The target is a bacterial XRE family transcriptional regulator: MLTGILTLEIWNMNKKEFTYILGQNIRQIRTKLGISQTELASRCGKDQQHIELIENGKTTCTSYTLFLICKALECSSDDLIPLTPDH

The starting binder is an antibody Fv, with each chain numbered sequentially: VH: QVQLVESGPEMRKPGESLKISCKTSGYSIRDSNMAWVRQLPGKGLQWMGIIIPEIEVERYHPSVQGHVTMSTDSSLTTAYLQWSSLKASDTGIYYCARGDGRTALPDGLESWGQGTLVTVSS VL: DIQLTQSPDSLAVSLGERATINCKSSQSISRISDYFNNLAWYQHKSGQPPKLLFFWGDERASGVSDRFSGSGSGTDFTLTIDNLQAEDVALYYCQHNRYYPANFGQGTKLEIK

Backbone model:
Amino acid sequence: MLTGILTLEIWNMNKKEFTYILGQNIRQIRTKLGISQTELASRCGKDQQHIELIENGKTTCTSYTLFLICKALECSSDDLIPLTPDH
Amino acid sequence: QVQLVESGPEMRKPGESLKISCKTSGYSIRDSNMAWVRQLPGKGLQWMGIIIPEIEVERYHPSVQGHVTMSTDSSLTTAYLQWSSLKASDTGIYYCARGDGRTALPDGLESWGQGTLVTVSS
Amino acid sequence: DIQLTQSPDSLAVSLGERATINCKSSQSISRISDYFNNLAWYQHKSGQPPKLLFFWGDERASGVSDRFSGSGSGTDFTLTIDNLQAEDVALYYCQHNRYYPANFGQGTKLEIK
């Protein structure tokens, strides 16, 4: 459960920054795993162009697409969603 | 190969303004993200923040939030760090740095400017 | 904010011996069950900009000698320099990139004994 640690400062991350960082987390993990965008797209039932748009922060993926990406990368949503600065 | 060239050394008095620059040469037009890192006298490296021009975001370390401003030119080839009112405690070396220029939290800062010495004294 | 504490603050090691520098984070900076580490190492020599040594904790940056190695996960990371050479005299820093602010450790000064 996220508590008072998630203050007004955390909630100030707008959709553009959220989308940008989410896409970059996906790219970072995919690259570390050695998986191409085409292969990730295949695992998710998407085309490569769709994955490219998500990774470049041009579109915010749906929650279902995020679930598919998490399964394809064998990671949790916590590895991708930019919920914190921790302190 | 990305190269970062910073503006030359600066001397100022407390309360004065200053804008230093970091010019990028290289071949990727979208790769404009820039971090700034400083070293104050007798201290280690301190991450100051990052600017992400594509999405109009700047993120600052709390110790410099409200004290400095990061910006870029319209061509995205030059990044700036500026103060509206310098303090003596701002004396130090200021580096621009970047990874691939496309990330908000680079895996590593592989390209660095040569550093700009800023001296603030009465 | 995530803080990084390096140890020792300084060390002196004989030429040809092994130097070990530790970096501890105030919380985990790893993802995917410690498979992915959001930690970089830098070398900073006087009069030069910092030089990236490792990213992802253990991934060697281009042009870095294989005498250097990075290891660790979670909260505990290590930079090791084997067969120490005179040119290795420098300050060494860890940095995390898990969340803003992307803080550096306080640095470790390496000298020849």

All structures and binding effects here are computed, not measured.

Do H:N33F, H:E54A, L:R31L and L:I32A hurt binding? (H: and L: mark the binder's heavy and light chains; unprefixed residues are the target's.) H:N33 hydrogen-bonds to Y20, H:E54 forms a salt bridge with K58, and L:R31 hydrogen-bonds to N25, Q28 and D79. L:I32 rests against I29 and C75, its backbone bonding to D79. Yes, predicted binding falls sharply. No reliable pose emerges, perhaps because nonpolar replacements cannot make the polar links.

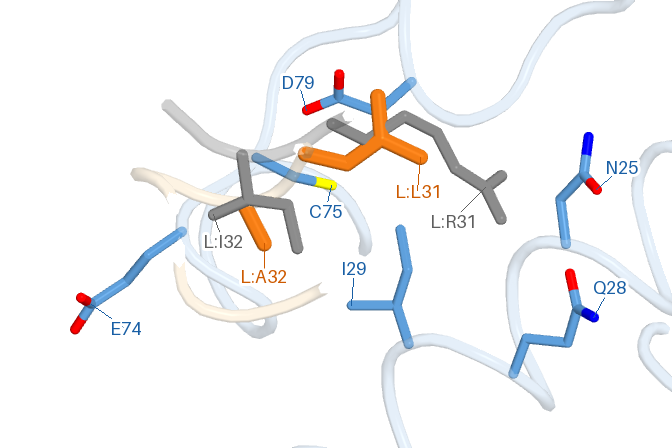
L:R31L and L:I32A near N25, Q28, I29 and D79, with old side chains gray, new ones orange and target residues blue. Each close-up shows one of several predicted models, with close polar atoms joined by dashes; some don't hold up in repeat predictions, and the text doesn't count them.

Should the combination H:I52L, H:E54D, H:R102W and L:N38K be avoided? H:I52 lies against Y20, H:E54 pairs with K58, and the H:R102 backbone bonds to Y20 and Q24; L:N38 has no stable contact. Yes, modelled binding drops steeply. The variant cannot be placed confidently, leaving the cause unclear.

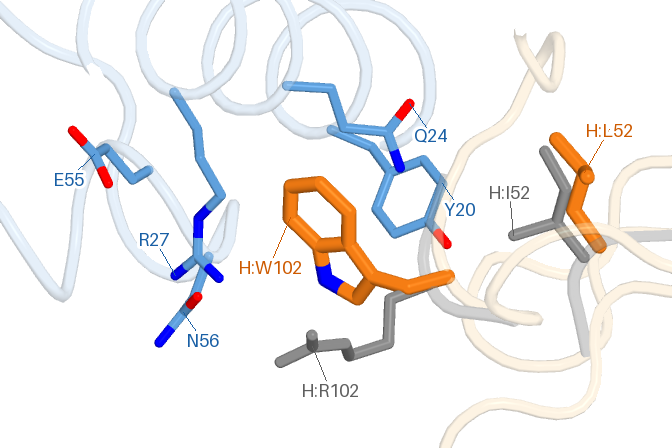
H:R102W and H:I52L near Y20, Q24 and R27.

Do H:I55V, H:D107E, L:F36V and L:Y99L give better affinity than the template, the best design so far? H:I55 touches K16, E17 and Y20, and H:D107 hydrogen-bonds to Q28. L:F36 covers Q28, I29 and K32, while L:Y99 meets T84 and P85. No, predicted affinity is much poorer. The pose is uncertain, though shrinking several hydrophobic side chains could leave gaps.

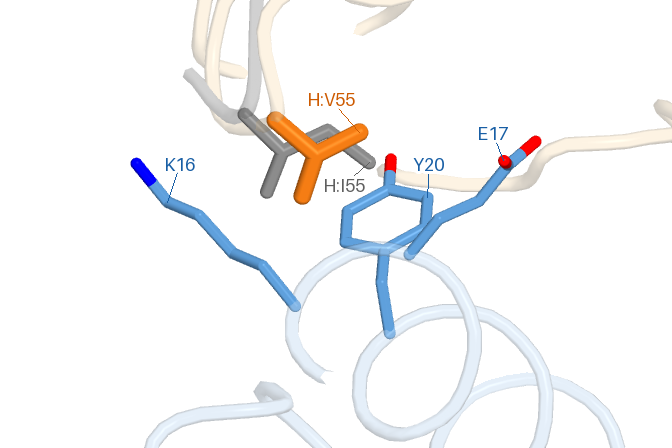
H:I55V beside K16, E17 and Y20.

Does binding rise after H:V57H, H:D100F, H:R102H and L:R31M? H:V57 touches E17, H:D100 grazes R27, the H:R102 backbone bonds to Y20 and Q24, and L:R31 bonds to N25, Q28 and D79. No, computed binding falls a long way. There is no dependable pose, but methionine's inability to replace arginine's hydrogen bonds may contribute.

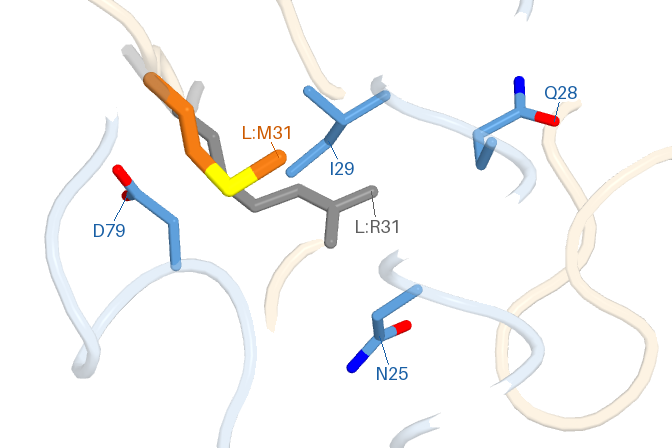
L:R31M beside N25, Q28, I29 and D79.

Does L:I32A alone hurt binding? This CDR-L1 isoleucine contacts I29 and C75 and bonds to D79 through its backbone. No, it helps predicted binding, and this variant becomes the template. Alanine gives up the packing but keeps the backbone bond, while the H:L105 backbone gains one to Q24. A smaller side chain may let the loops settle better. The first variant's loss therefore seems to involve its other mutations.

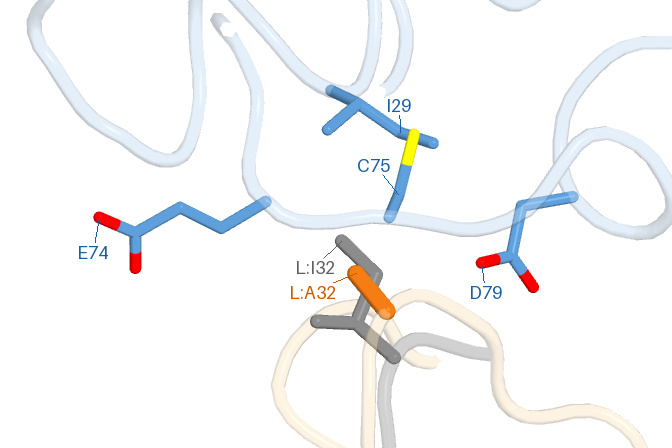
L:I32A beside I29, C75 and D79.

Should the set H:R102N, H:A104P, L:R31K and L:Y35V be avoided? H:R102 now bonds to Y20 and N56 but sits near the likewise positive K58. H:A104 touches Y20 and I21, with a backbone bond to Q24. L:R31 bonds to N25, Q28 and D79, and L:Y35 only brushes K32. No, it boosts modelled binding, and all four mutations join the template.

H:N102 rests on Y20, H:P104 on I21, and L:V35 on K32 and L33. L:K31 keeps the bonds to N25 and Q28 and lies against I29 and D79. H:I55 and H:E56 gain backbone bonds to N14, and H:T103 bonds to Q24, while H:N33 and H:I52 leave Y20 and H:E54 leaves K58. Relieved repulsion and snugger packing are plausible reasons, but no single mutation can be credited.

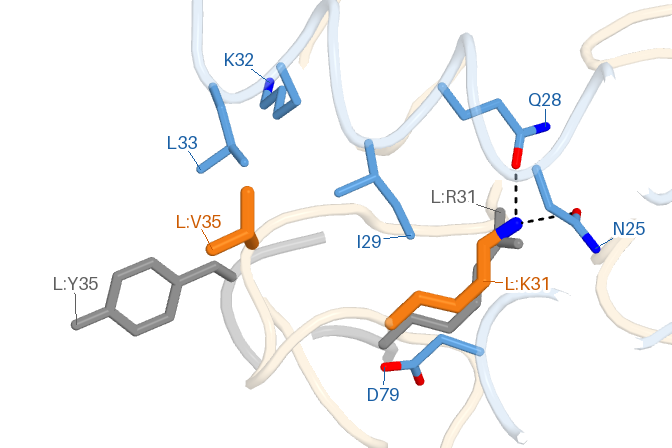
L:R31K and L:Y35V near N25, Q28, K32, L33 and D79.

Does L:F36Y give better affinity than the new template? The phenylalanine lies against Q28 and K32. No, predicted affinity is far poorer. Tyrosine keeps that packing and adds a hydrogen bond to Q28, and H:E54 regains K58, but the salt bridge from L:E59 to K32 disappears. Accommodating the hydroxyl may disturb the arrangement around K32, so an extra hydrogen bond need not pay.

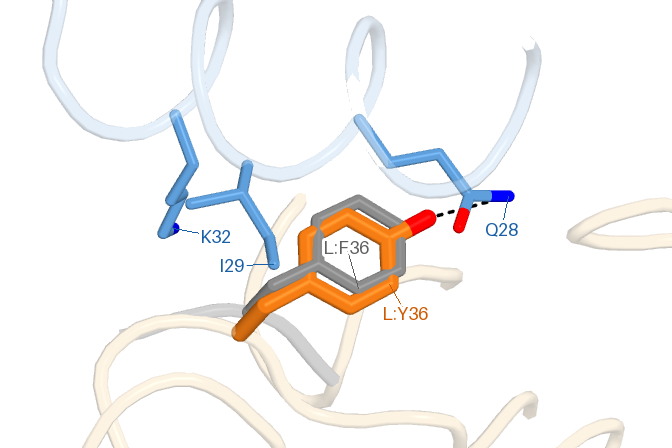
L:F36Y beside Q28, I29 and K32.

Does binding rise with H:L105Q, L:A32D, L:F36L and L:Y99W? H:L105 touches I21 and L:A32 touches I29, their backbones bonding to Q24 and D79 respectively. L:F36 covers Q28 and K32, and L:Y99 covers L83, T84 and P85. No, computed binding falls heavily. Leucine keeps the L:F36 contacts and tryptophan reaches M13 and P82, but glutamine loses I21 and L:D32 puts negative charge beside D79. Lost packing and repulsion probably contribute.

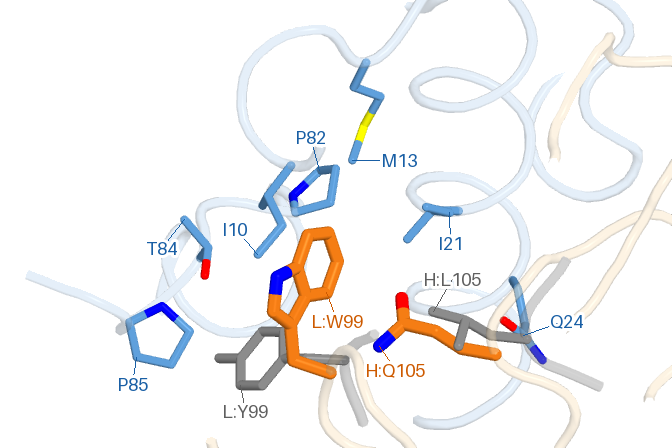
L:Y99W and H:L105Q near M13, I21, Q24, T84 and P85.

Do H:L105P, L:A32G, L:W56L and L:Y99F hurt binding? H:L105 meets I21 and Q24, L:A32 meets I29 and D79, L:W56 rests on T31, and L:Y99 spans L83 to P85. Yes, predicted binding suffers badly. No trustworthy pose results. Proline lacks a backbone NH and glycine adds flexibility, so either might unsettle the backbone bonds at those positions.

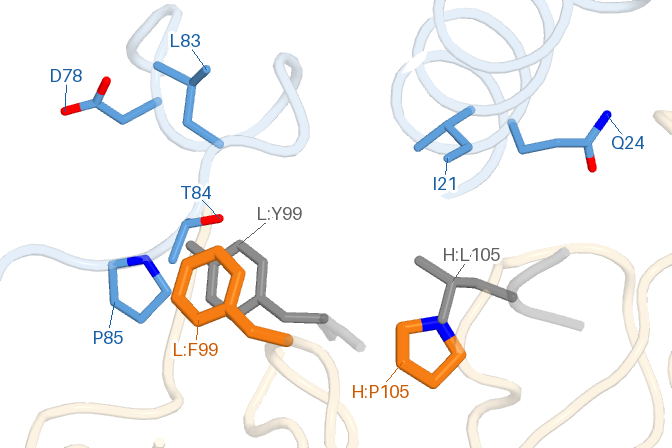
L:Y99F and H:L105P near I21, Q24, L83, T84 and P85.

Should the combination H:I55P, H:E56D, L:F36Y and L:R98S be avoided? H:I55 and H:E56 bond to N14 through their backbones, and H:I55 also touches K16 and Y20. L:F36 covers Q28 and K32, and L:R98 bonds to the D78 backbone. Yes, modelled binding drops greatly. The pose is unresolved, but L:F36Y was already costly alone, and proline could distort CDR-H2.

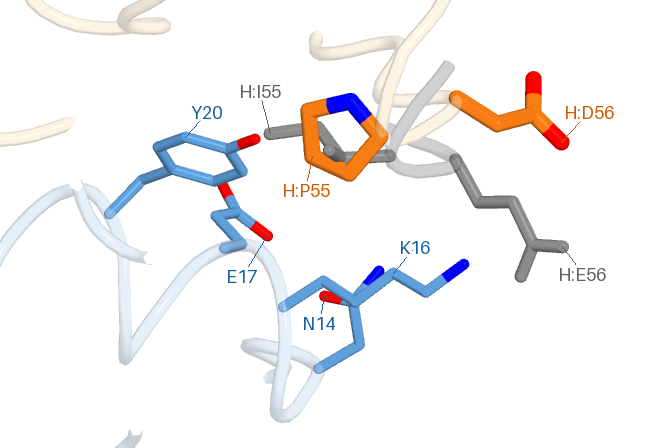
H:I55P and H:E56D near N14, K16, E17 and Y20.

Do H:R59D, H:N102Y, H:L105E and H:P106V improve on the template's affinity? H:R59 forms a salt bridge with E17, H:N102 touches Y20, H:L105 meets I21 and Q24, and H:P106 skims Q24. No, expected affinity is much poorer. With no convincing pose, the suspects are an aspartate facing the acidic E17 and a glutamate beside the hydrophobic I21.

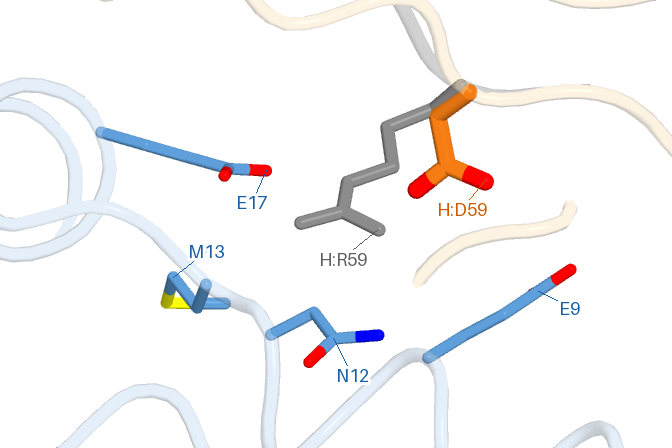
H:R59D near N12, M13 and E17, with the variant laid onto the template's pose.

Does binding rise after H:I29L, H:T103K, H:D107W and L:Y99R? H:I29 has no lasting contact, H:T103 bonds to Q24, H:D107 bonds to Q24 and Q28, and L:Y99 spans L83 to P85. No, predicted binding falls sharply. The binder shifts and loses its N14 bonds. Lysine just reaches R27, tryptophan meets T31 and arginine meets D86, which probably cannot make up for the lost bonds to the glutamines.

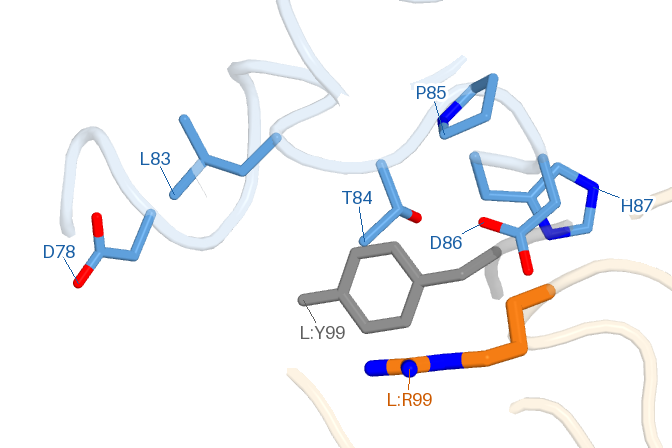
L:Y99R near L83, T84, P85 and D86.

Does H:T103K by itself hurt binding? This CDR-H3 threonine both rests against Q24 and hydrogen-bonds to it. Yes, it hurts computed binding severely. Lysine still touches Q24 but makes no hydrogen bond, and H:L105 loses I21, although H:P104 gains Y20. The short hydroxyl-bearing side chain appears to position the loop in a way that long, flexible lysine cannot.

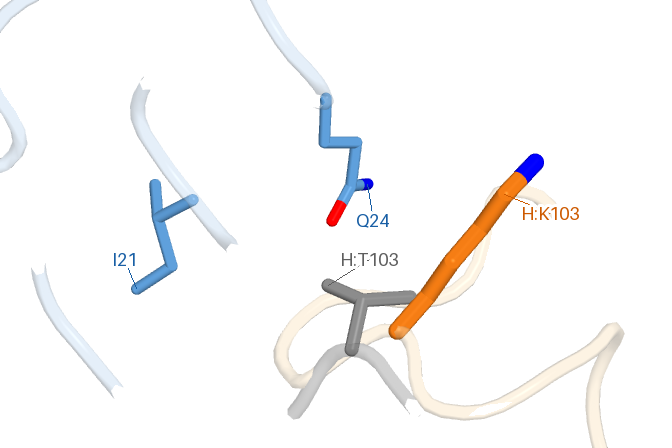
H:T103K beside I21 and Q24.

Should the set H:R59H, H:D107S, L:D58G and L:E59K be avoided? H:R59 pairs with E17, H:D107 bonds to Q24 and Q28, and both L:D58 and L:E59 form salt bridges with K32. Yes, predicted binding drops steeply. The placement is unreliable, but removing one CDR-L2 acid and reversing the other's charge likely makes that loop unwelcoming to K32.

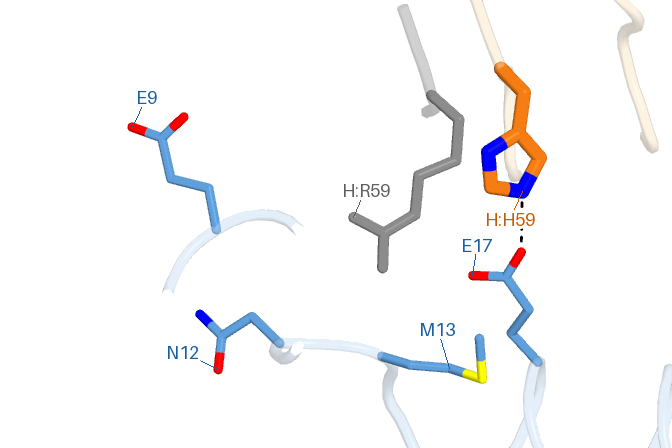
H:R59H near N12, M13 and E17.

Does L:N97R give better affinity than the template? This CDR-L3 asparagine only grazes Q24 and Q28. No, modelled affinity is far poorer. Arginine finds no stable partner, and the binder shifts, regaining earlier contacts with Y20 and K58 but losing the N14 bonds and the bond from H:T103 to Q24. There may be too little room here for so long a side chain.

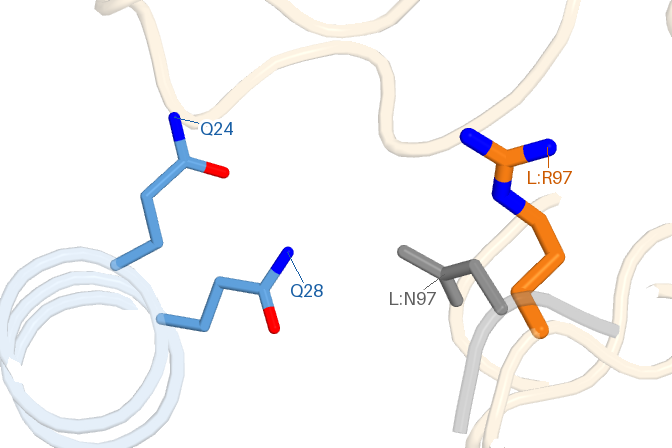
L:N97R beside Q24 and Q28.

Does binding rise with H:N102L, L:K31R, L:F36L and L:Y99R? H:N102 touches Y20, L:K31 bonds to N25 and Q28, L:F36 covers Q28 and K32, and L:Y99 spans L83 to P85. No, predicted binding falls, though less than for the other rejected variants. H:L102 keeps Y20, and L:R99 trades T84 and P85 for a salt bridge with D86. L:R31 misses Q28 and L:L36 swaps K32 for I29, changes that may outweigh the new bridge.

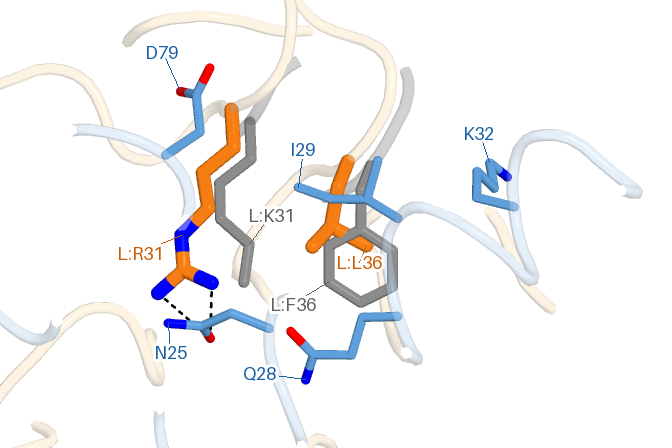
L:K31R and L:F36L near N25, Q28, I29, K32 and D79.

Do H:E56G, H:L105I, L:F36M and L:Y99F hurt binding? The H:E56 backbone bonds to N14, H:L105 meets I21 and Q24, L:F36 covers Q28 and K32, and L:Y99 spans L83 to P85. Yes, computed binding suffers greatly. Both light-chain replacements preserve their packing, but glycine and isoleucine lose steady contact, and neighboring bonds to N14 and Q24 vanish too. This points tentatively to the heavy-chain mutations.

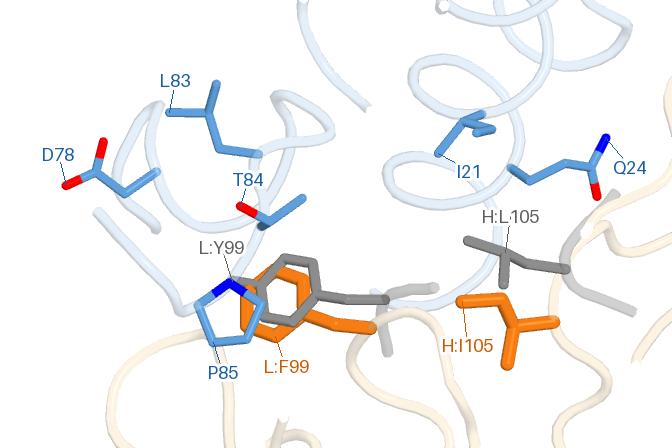
L:Y99F and H:L105I near I21, Q24, L83, T84 and P85.

Should the combination H:E54G, H:L105F, H:P106L and L:Q27N be avoided? H:L105 meets I21 and Q24, while H:E54, H:P106 and L:Q27 lightly touch K16, Q24 and P85 respectively. Yes, predicted binding drops a long way. Phenylalanine covers Y20 and I21, and leucine reaches Q24, N25 and Q28, but the binder shifts, losing the N14 bonds and position 105's bond to Q24. Extra bulk in CDR-H3 may push it out of register.

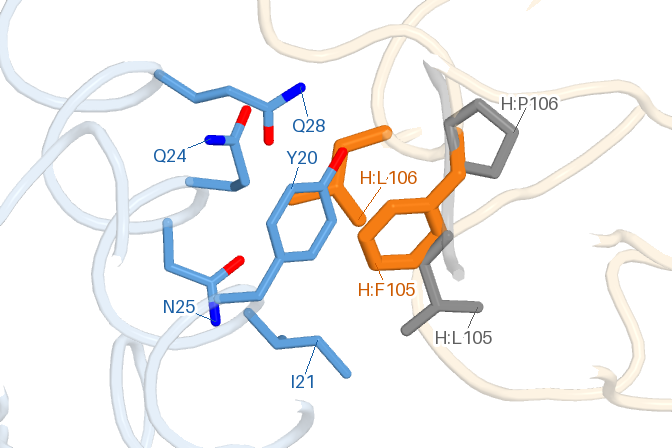
H:L105F and H:P106L near Y20, I21, Q24, N25 and Q28.

The best design carries H:R102N, H:A104P, L:R31K, L:I32A and L:Y35V. It is predicted to bind far better than the starting antibody, with moderate confidence in the modelled interface: VH: QVQLVESGPEMRKPGESLKISCKTSGYSIRDSNMAWVRQLPGKGLQWMGIIIPEIEVERYHPSVQGHVTMSTDSSLTTAYLQWSSLKASDTGIYYCARGDGNTPLPDGLESWGQGTLVTVSS VL: DIQLTQSPDSLAVSLGERATINCKSSQSISKASDVFNNLAWYQHKSGQPPKLLFFWGDERASGVSDRFSGSGSGTDFTLTIDNLQAEDVALYYCQHNRYYPANFGQGTKLEIK

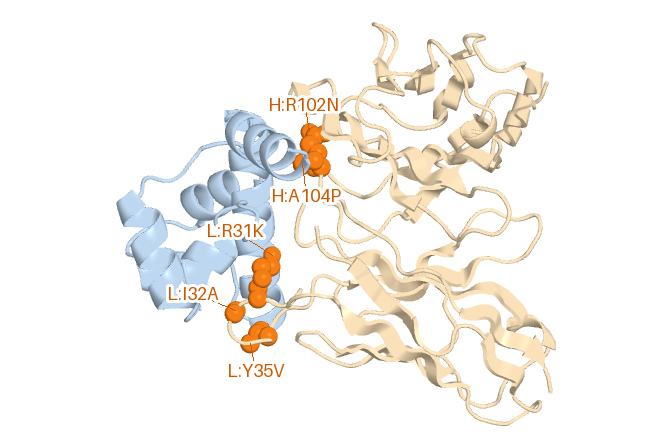
The final complex, with the target pale blue, the binder pale orange and side chains that differ from the start as orange spheres.

What does this target want from a binder? The predictions favor compact polar partners for N25, Q24 and Q28: threonine at H:103, aspartate at H:107 and lysine at L:31. They favor nonpolar contact from H:P104 and H:L105 on I21, a small alanine at L:32 by I29, L:V35 and L:F36 around K32, and the L:Y99 ring along L83 to P85. The best model also matches charges, with H:R59 facing E17 and L:D58 and L:E59 facing K32, and uses backbone bonds to N14, Q24 and D79.

The clearest things to avoid, each predicted to be costly alone, are tyrosine at L:36, lysine at H:103 and arginine at L:97. Combined mutations suggest, less firmly, avoiding acids beside E17 or D79, positive charge facing K32, and extra bulk at H:105 and H:106. Throughout, the predictions favor preserving this fit over adding contacts that disturb it.